Engineer: The target is TusD, a sulfurtransferase complex subunit from Buchnera aphidicola: MKFTIIVSSGIEKQGLISAYLFSYHLLKLKHKLIGVFFYSEGVLNSNSMILKKEKKLDVICKWEFLSNKFHFPLHICSNAGLRKGILSNVDAGILGFQEGNLRNSFQYSGLSEWFALVSKCDRMIHF

The starting nanobody, numbered sequentially rather than by an antibody scheme, is: QVQLQESGGGLVQAGGSLRLSCAASGRTFSIKSMGWFRQAPGKEREFVAAVIWSSGTTYYADSVKGRFTISRDNAKNTVFLQMNSLKPEDTAVYYCAGAFTRGYTDDPDYYFYWGKGTQVTVSS

In silico complex, binder last:
Amino acid sequence: MKFTIIVSSGIEKQGLISAYLFSYHLLKLKHKLIGVFFYSEGVLNSNSMILKKEKKLDVICKWEFLSNKFHFPLHICSNAGLRKGILSNVDAGILGFQEGNLRNSFQYSGLSEWFALVSKCDRMIHF
Amino acid sequence: QVQLQESGGGLVQAGGSLRLSCAASGRTFSIKSMGWFRQAPGKEREFVAAVIWSSGTTYYADSVKGRFTISRDNAKNTVFLQMNSLKPEDTAVYYCAGAFTRGYTDDPDYYFYWGKGTQVTVSS
Repeated sequence: MKFTIIVSSGIEKQGLISAYLFSYHLLKLKHKLIGVFFYSEGVLNSNSMILKKEKKLDVICKWEFLSNKFHFPLHICSNAGLRKGILSNVDAGILGFQEGNLRNSFQYSGLSEWFALVSKCDRMIHF
Repeated sequence: QVQLQESGGGLVQAGGSLRLSCAASGRTFSIKSMGWFRQAPGKEREFVAAVIWSSGTTYYADSVKGRFTISRDNAKNTVFLQMNSLKPEDTAVYYCAGAFTRGYTDDPDYYFYWGKGTQVTVSS
């Protein structure tokens, strides 16, 4: 079964942790995770400048490890990202900043990528 | 939107060669890998070859390894499939496809952009 996971939950919210655990278990059950799409408040999770004092609370590092191990993309809504201050290095340069703050494991995505994921998946789960 | 256009198919004698091209246009920056798949009549679509866009790393199905070569031209957003020593069993419609990931390169479920296909017919 092909899954798309949508994350709108912001930093330190239970929805982010629940989405991670659900994704971990569906992969353990040999389902296909074809993408994870962060939008709304969820885009804030891609900020590379968030300081984590305890490593066990760093859910985003767990997401990045899982994404790298199981090769599913982490999409971030570009419009929501820009509105909430999440910039790629390219966009940061265009806007006159020295560097961006988008974590390297995330990729900017828009409606084209959203529609591709939604039309291909068997189940879409929103957290 | 990304659009993929295949070319270079046709009729060829067994033992011959063909070179397929796939030009990608539109918002291609989200594509991390490109692949070739093929489908013979009455059969499931099968993996042929893939290339990772950033690194140039290649993957091949066992049935074509040593005979087919996938390559890319980043400047032209184009992927090529050089097919040598062609056999009648290589007869199929060949599809170019694009994926958002560098993994699962042999799994069509991870490819989201597909061309319309080009016919390759290998006569005995």

Analyst: Every structure and binding effect here is a model's prediction, presumably reasonable but not measured.

Engineer: What does T to S at position 101, in the binder's CDR3, do?

Analyst: The modelled interaction gets weaker. T101 hydrogen-bonds to the backbone of target H71, while the variant cannot be placed reliably. Serine keeps the hydroxyl, so threonine's methyl may help orient it.

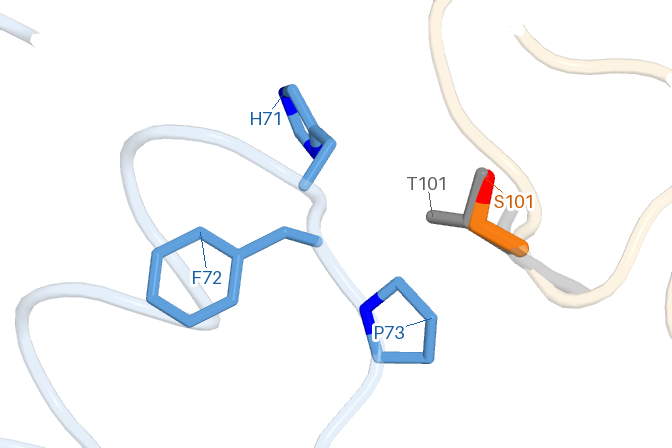
T to S at 101 near target H71, F72 and P73, with the old side chain gray, the new orange and target residues blue. In every panel, a dashed line is a polar contact in that particular model; a bond that most other predictions lack is treated as absent in the text.

Engineer: And Y to E at 104, also in CDR3?

Analyst: That is expected to hurt. Y104 rests against target H71; with glutamate, the docking is uncertain. A negative charge may suit this loop poorly.

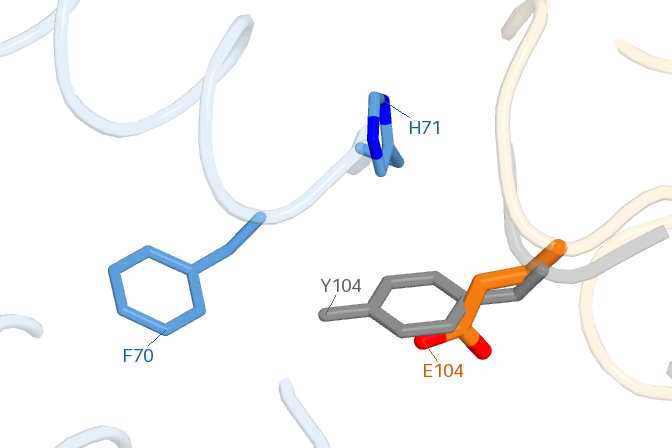
Y to E at 104, with target F70 and H71.

Engineer: What about Y to H at 110 with Y to D at 113?

Analyst: Binding is less likely, by the model. In the parent, Y110 lies against target K32 and I34, and Y113 hydrogen-bonds to target S112. No dependable arrangement emerges, and either change could be responsible.

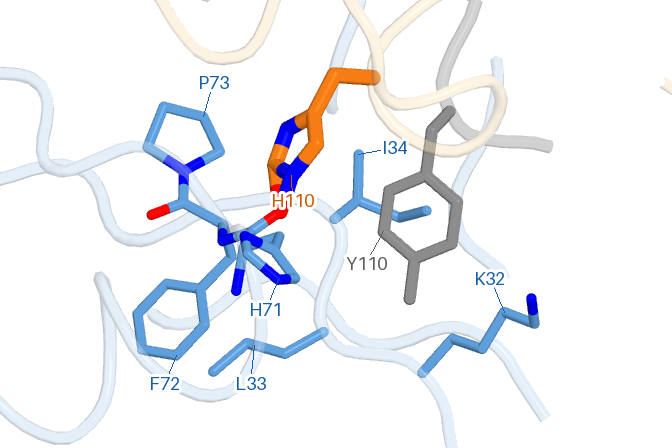
Y to H at 110, with target K32, I34 and nearby residues.

Engineer: Over in CDR1, S to H at 30?

Analyst: It is expected to be a weaker binder. S30 touches and hydrogen-bonds to target E113, on a helix. Histidine leaves the placement unsettled, perhaps because its ring is too bulky.

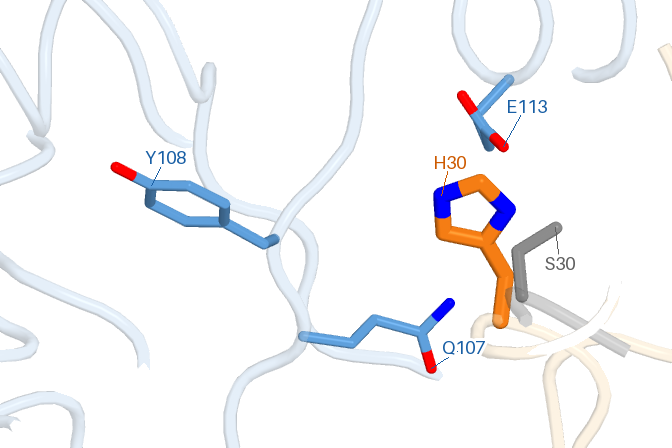
S to H at 30, with target Q107, Y108 and E113.

Engineer: T to H at 101 together with F to L at 112?

Analyst: The modelled interaction weakens. The parent has T101's backbone bond, and its F112 nestles against target I34, A116, L117 and K120. The variant's position is unclear, and the two effects cannot be separated.

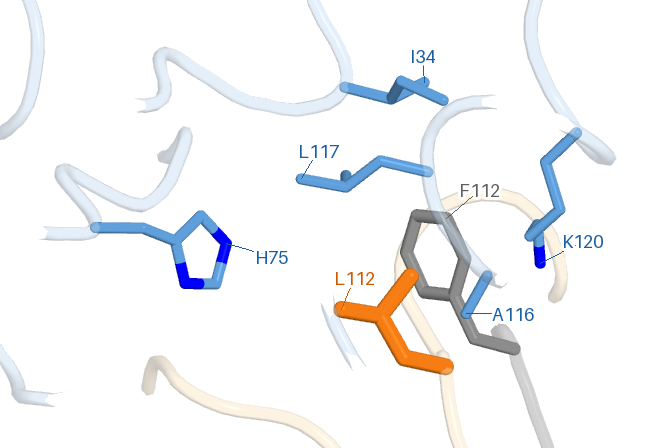
F to L at 112, with target I34, A116, L117 and K120.

Engineer: How does D to S at 109 fare?

Analyst: It is expected to hurt. The binder's D109 forms salt bridges with target K2 and K32. Neutral serine cannot, which may explain why no convincing complex appears.

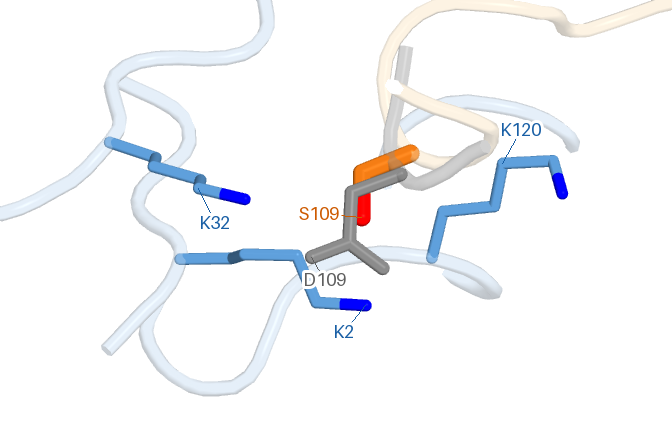
D to S at 109, with target K2, K32 and K120.

Engineer: And S to D at 30 with D to N at 109?

Analyst: This pair is less likely to bind, by the model, and its docking is unresolved. Aspartate could repel target E113, which S30 bonds to, while asparagine lacks the charge for D109's salt bridges. Either could be the cause.

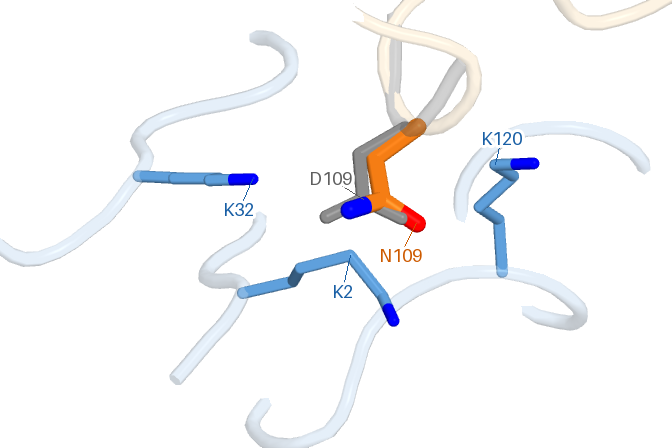
D to N at 109, laid onto the parent's pose, with target K2, K32 and K120.

Engineer: Back in CDR3, F to L at 100 with Y to V at 113?

Analyst: The modelled interaction gets weaker. F100 sits against target P73, H75, E113 and A116, and valine cannot make Y113's hydrogen bond to target S112. The variant has no trustworthy placement.

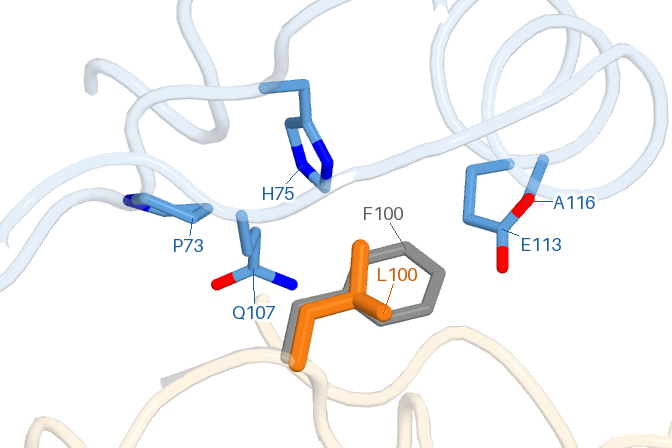
F to L at 100, laid onto the parent's pose, with target P73, H75, E113 and A116.

Engineer: What about F to L at 100 alone?

Analyst: That too is expected to be a weaker binder, again with uncertain docking, so this change suffices to hurt. Leucine is hydrophobic, but probably cannot cover the patch as the flat ring does.

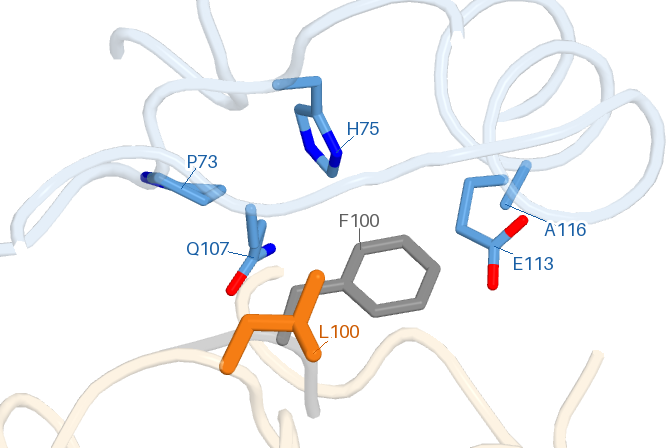
F to L at 100, with target P73, H75, E113 and A116.

Engineer: Y to I at 104?

Analyst: The modelled interaction gets stronger, and this becomes the parent. Isoleucine only grazes target H71, where tyrosine leaned on it. The binder's R27, K32 and T101 gain packing against target E113, Q107 and H71 respectively, while its P108 and Y113 lose hydrogen bonds to target K120 and S112. Removing the ring may let the binder settle differently, though these mixed contacts don't clearly explain the gain.

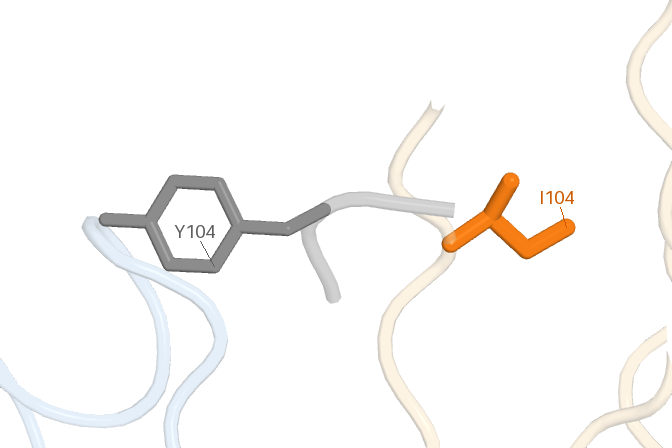
Y to I at 104, the old binder laid onto the new pose, with no target residue close enough to draw.

Engineer: On that parent, S to V at 30 with F to M at 112?

Analyst: Together they are expected to help, and both carry forward. V30 still touches target E113, without serine's hydrogen bond, while the binder's R27 loses its packing there. M112 keeps target I34, A116 and K120, and target L117 now meets the binder's F100 instead. Flexible methionine may accommodate that shift, but neither change can be credited alone.

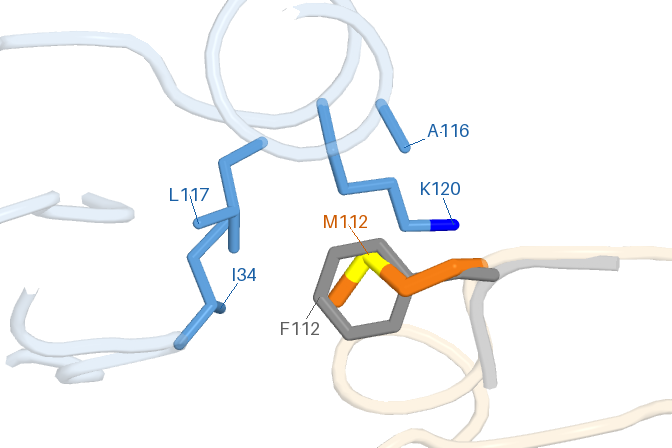
F to M at 112, with target I34, A116, L117 and K120.

Engineer: F to Y at 100 with R to L at 102?

Analyst: Binding becomes far less likely, by the model. The parent's F100 has its packing patch and a backbone hydrogen bond to target Q107, and R102 bonds to the backbone of the target's N104. No credible complex emerges. Tyrosine's hydroxyl may crowd the patch, or arginine's bond may be missed.

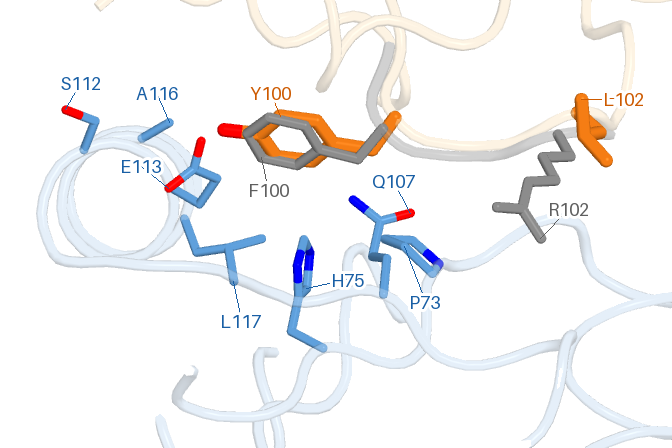
F to Y at 100 and R to L at 102, with target P73, H75, Q107, E113 and nearby residues.

Engineer: I to N at the binder's 104?

Analyst: This is expected to be a stronger binder, and it becomes the parent. Where isoleucine hardly reached target H71, asparagine hydrogen-bonds to the backbone of target F70 and H71. The binder's Y113 also gains contact with target A116. A neutral amide plausibly suits this exposed backbone better than a ring, a hydrocarbon or an acid.

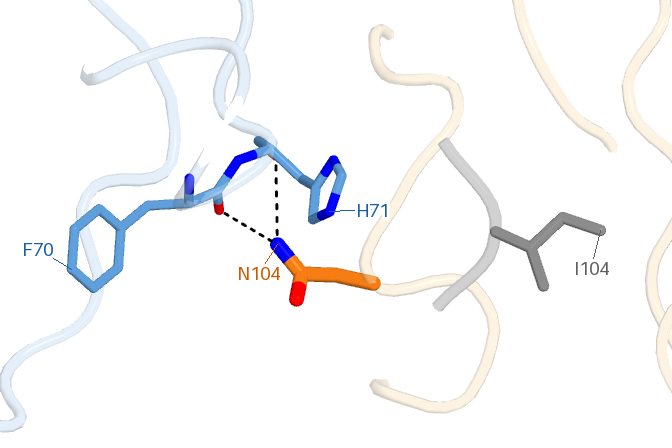
I to N at 104, the old binder laid onto the new pose, with target F70 and H71.

Engineer: Next door, G to S at 103?

Analyst: The modelled interaction gets weaker. Glycine just brushes target H71, whereas serine presses against it and hydrogen-bonds to it. However, the binder's T101 and N104 lose their bonds to the backbone of target H71 and F70 respectively. Glycine may permit the loop shape those bonds need.

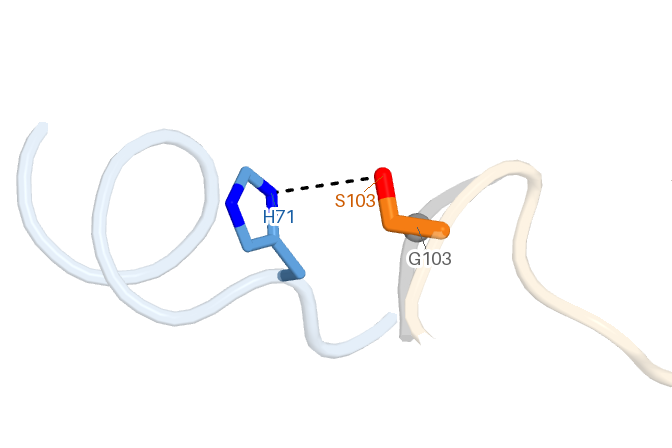
G to S at 103, with target H71.

Engineer: F to T at 100?

Analyst: That is expected to hurt badly. Threonine touches and hydrogen-bonds to target Q107, giving up the ring's contacts with target P73, H75, E113, A116 and L117. The binder's T101 gains packing along target H71 to P73, but its Q1 loses a backbone bond to target S112, and its R27 and V30 lose target E113. The ring seems to seat the binder against that helix.

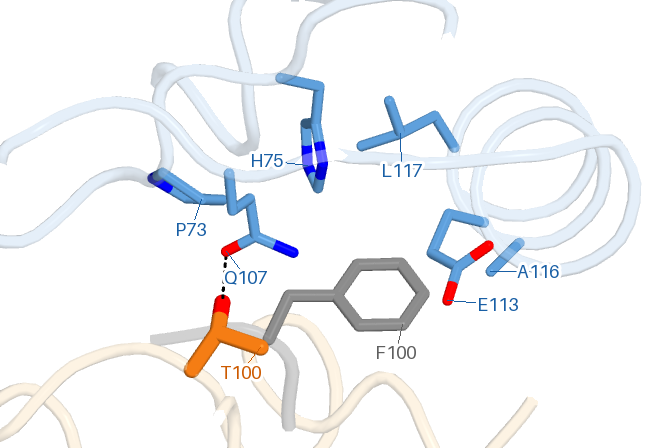
F to T at 100, with target P73, H75, Q107, E113, A116 and L117.

Engineer: D to E at 109?

Analyst: The modelled interaction gets much weaker, with no reliable placement. Glutamate keeps the charge D109 offers target K2 and K32 but is longer, so geometry probably matters too.

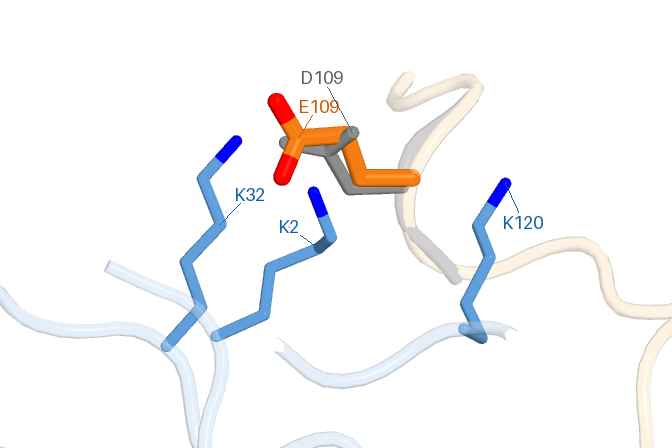
D to E at 109, laid onto the parent's pose, with target K2, K32 and K120.

Engineer: Which design comes out best?

Analyst: The one with V30, N104 and M112. It is expected to be a far stronger binder than the start, though its predicted interface is only moderately confident: QVQLQESGGGLVQAGGSLRLSCAASGRTFVIKSMGWFRQAPGKEREFVAAVIWSSGTTYYADSVKGRFTISRDNAKNTVFLQMNSLKPEDTAVYYCAGAFTRGNTDDPDYYMYWGKGTQVTVSS

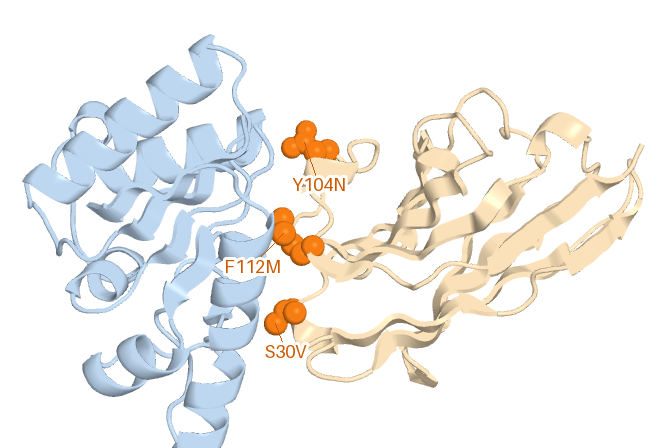
The final complex, target pale blue and binder pale orange, with side chains differing from the start as orange spheres.

Engineer: So what does this target want?

Analyst: The predictions favor an interface carried mostly by CDR3. Phenylalanine at 100 covers target P73, H75 and the helix from E113 to L117. Threonine at 101 and asparagine at 104 bond to the target's backbone around H71, with glycine retained at 103. Aspartate at 109 pairs with target K2 and K32, alongside the binder's D107 and Y110. Methionine at 112, against target I34, A116 and K120, is favored jointly with valine at 30, which joins the binder's R27 at target E113.

They disfavor smaller side chains at 100, serine at 101 or 103, glutamate at 104, histidine at 30, and replacing aspartate at 109, even with another acid.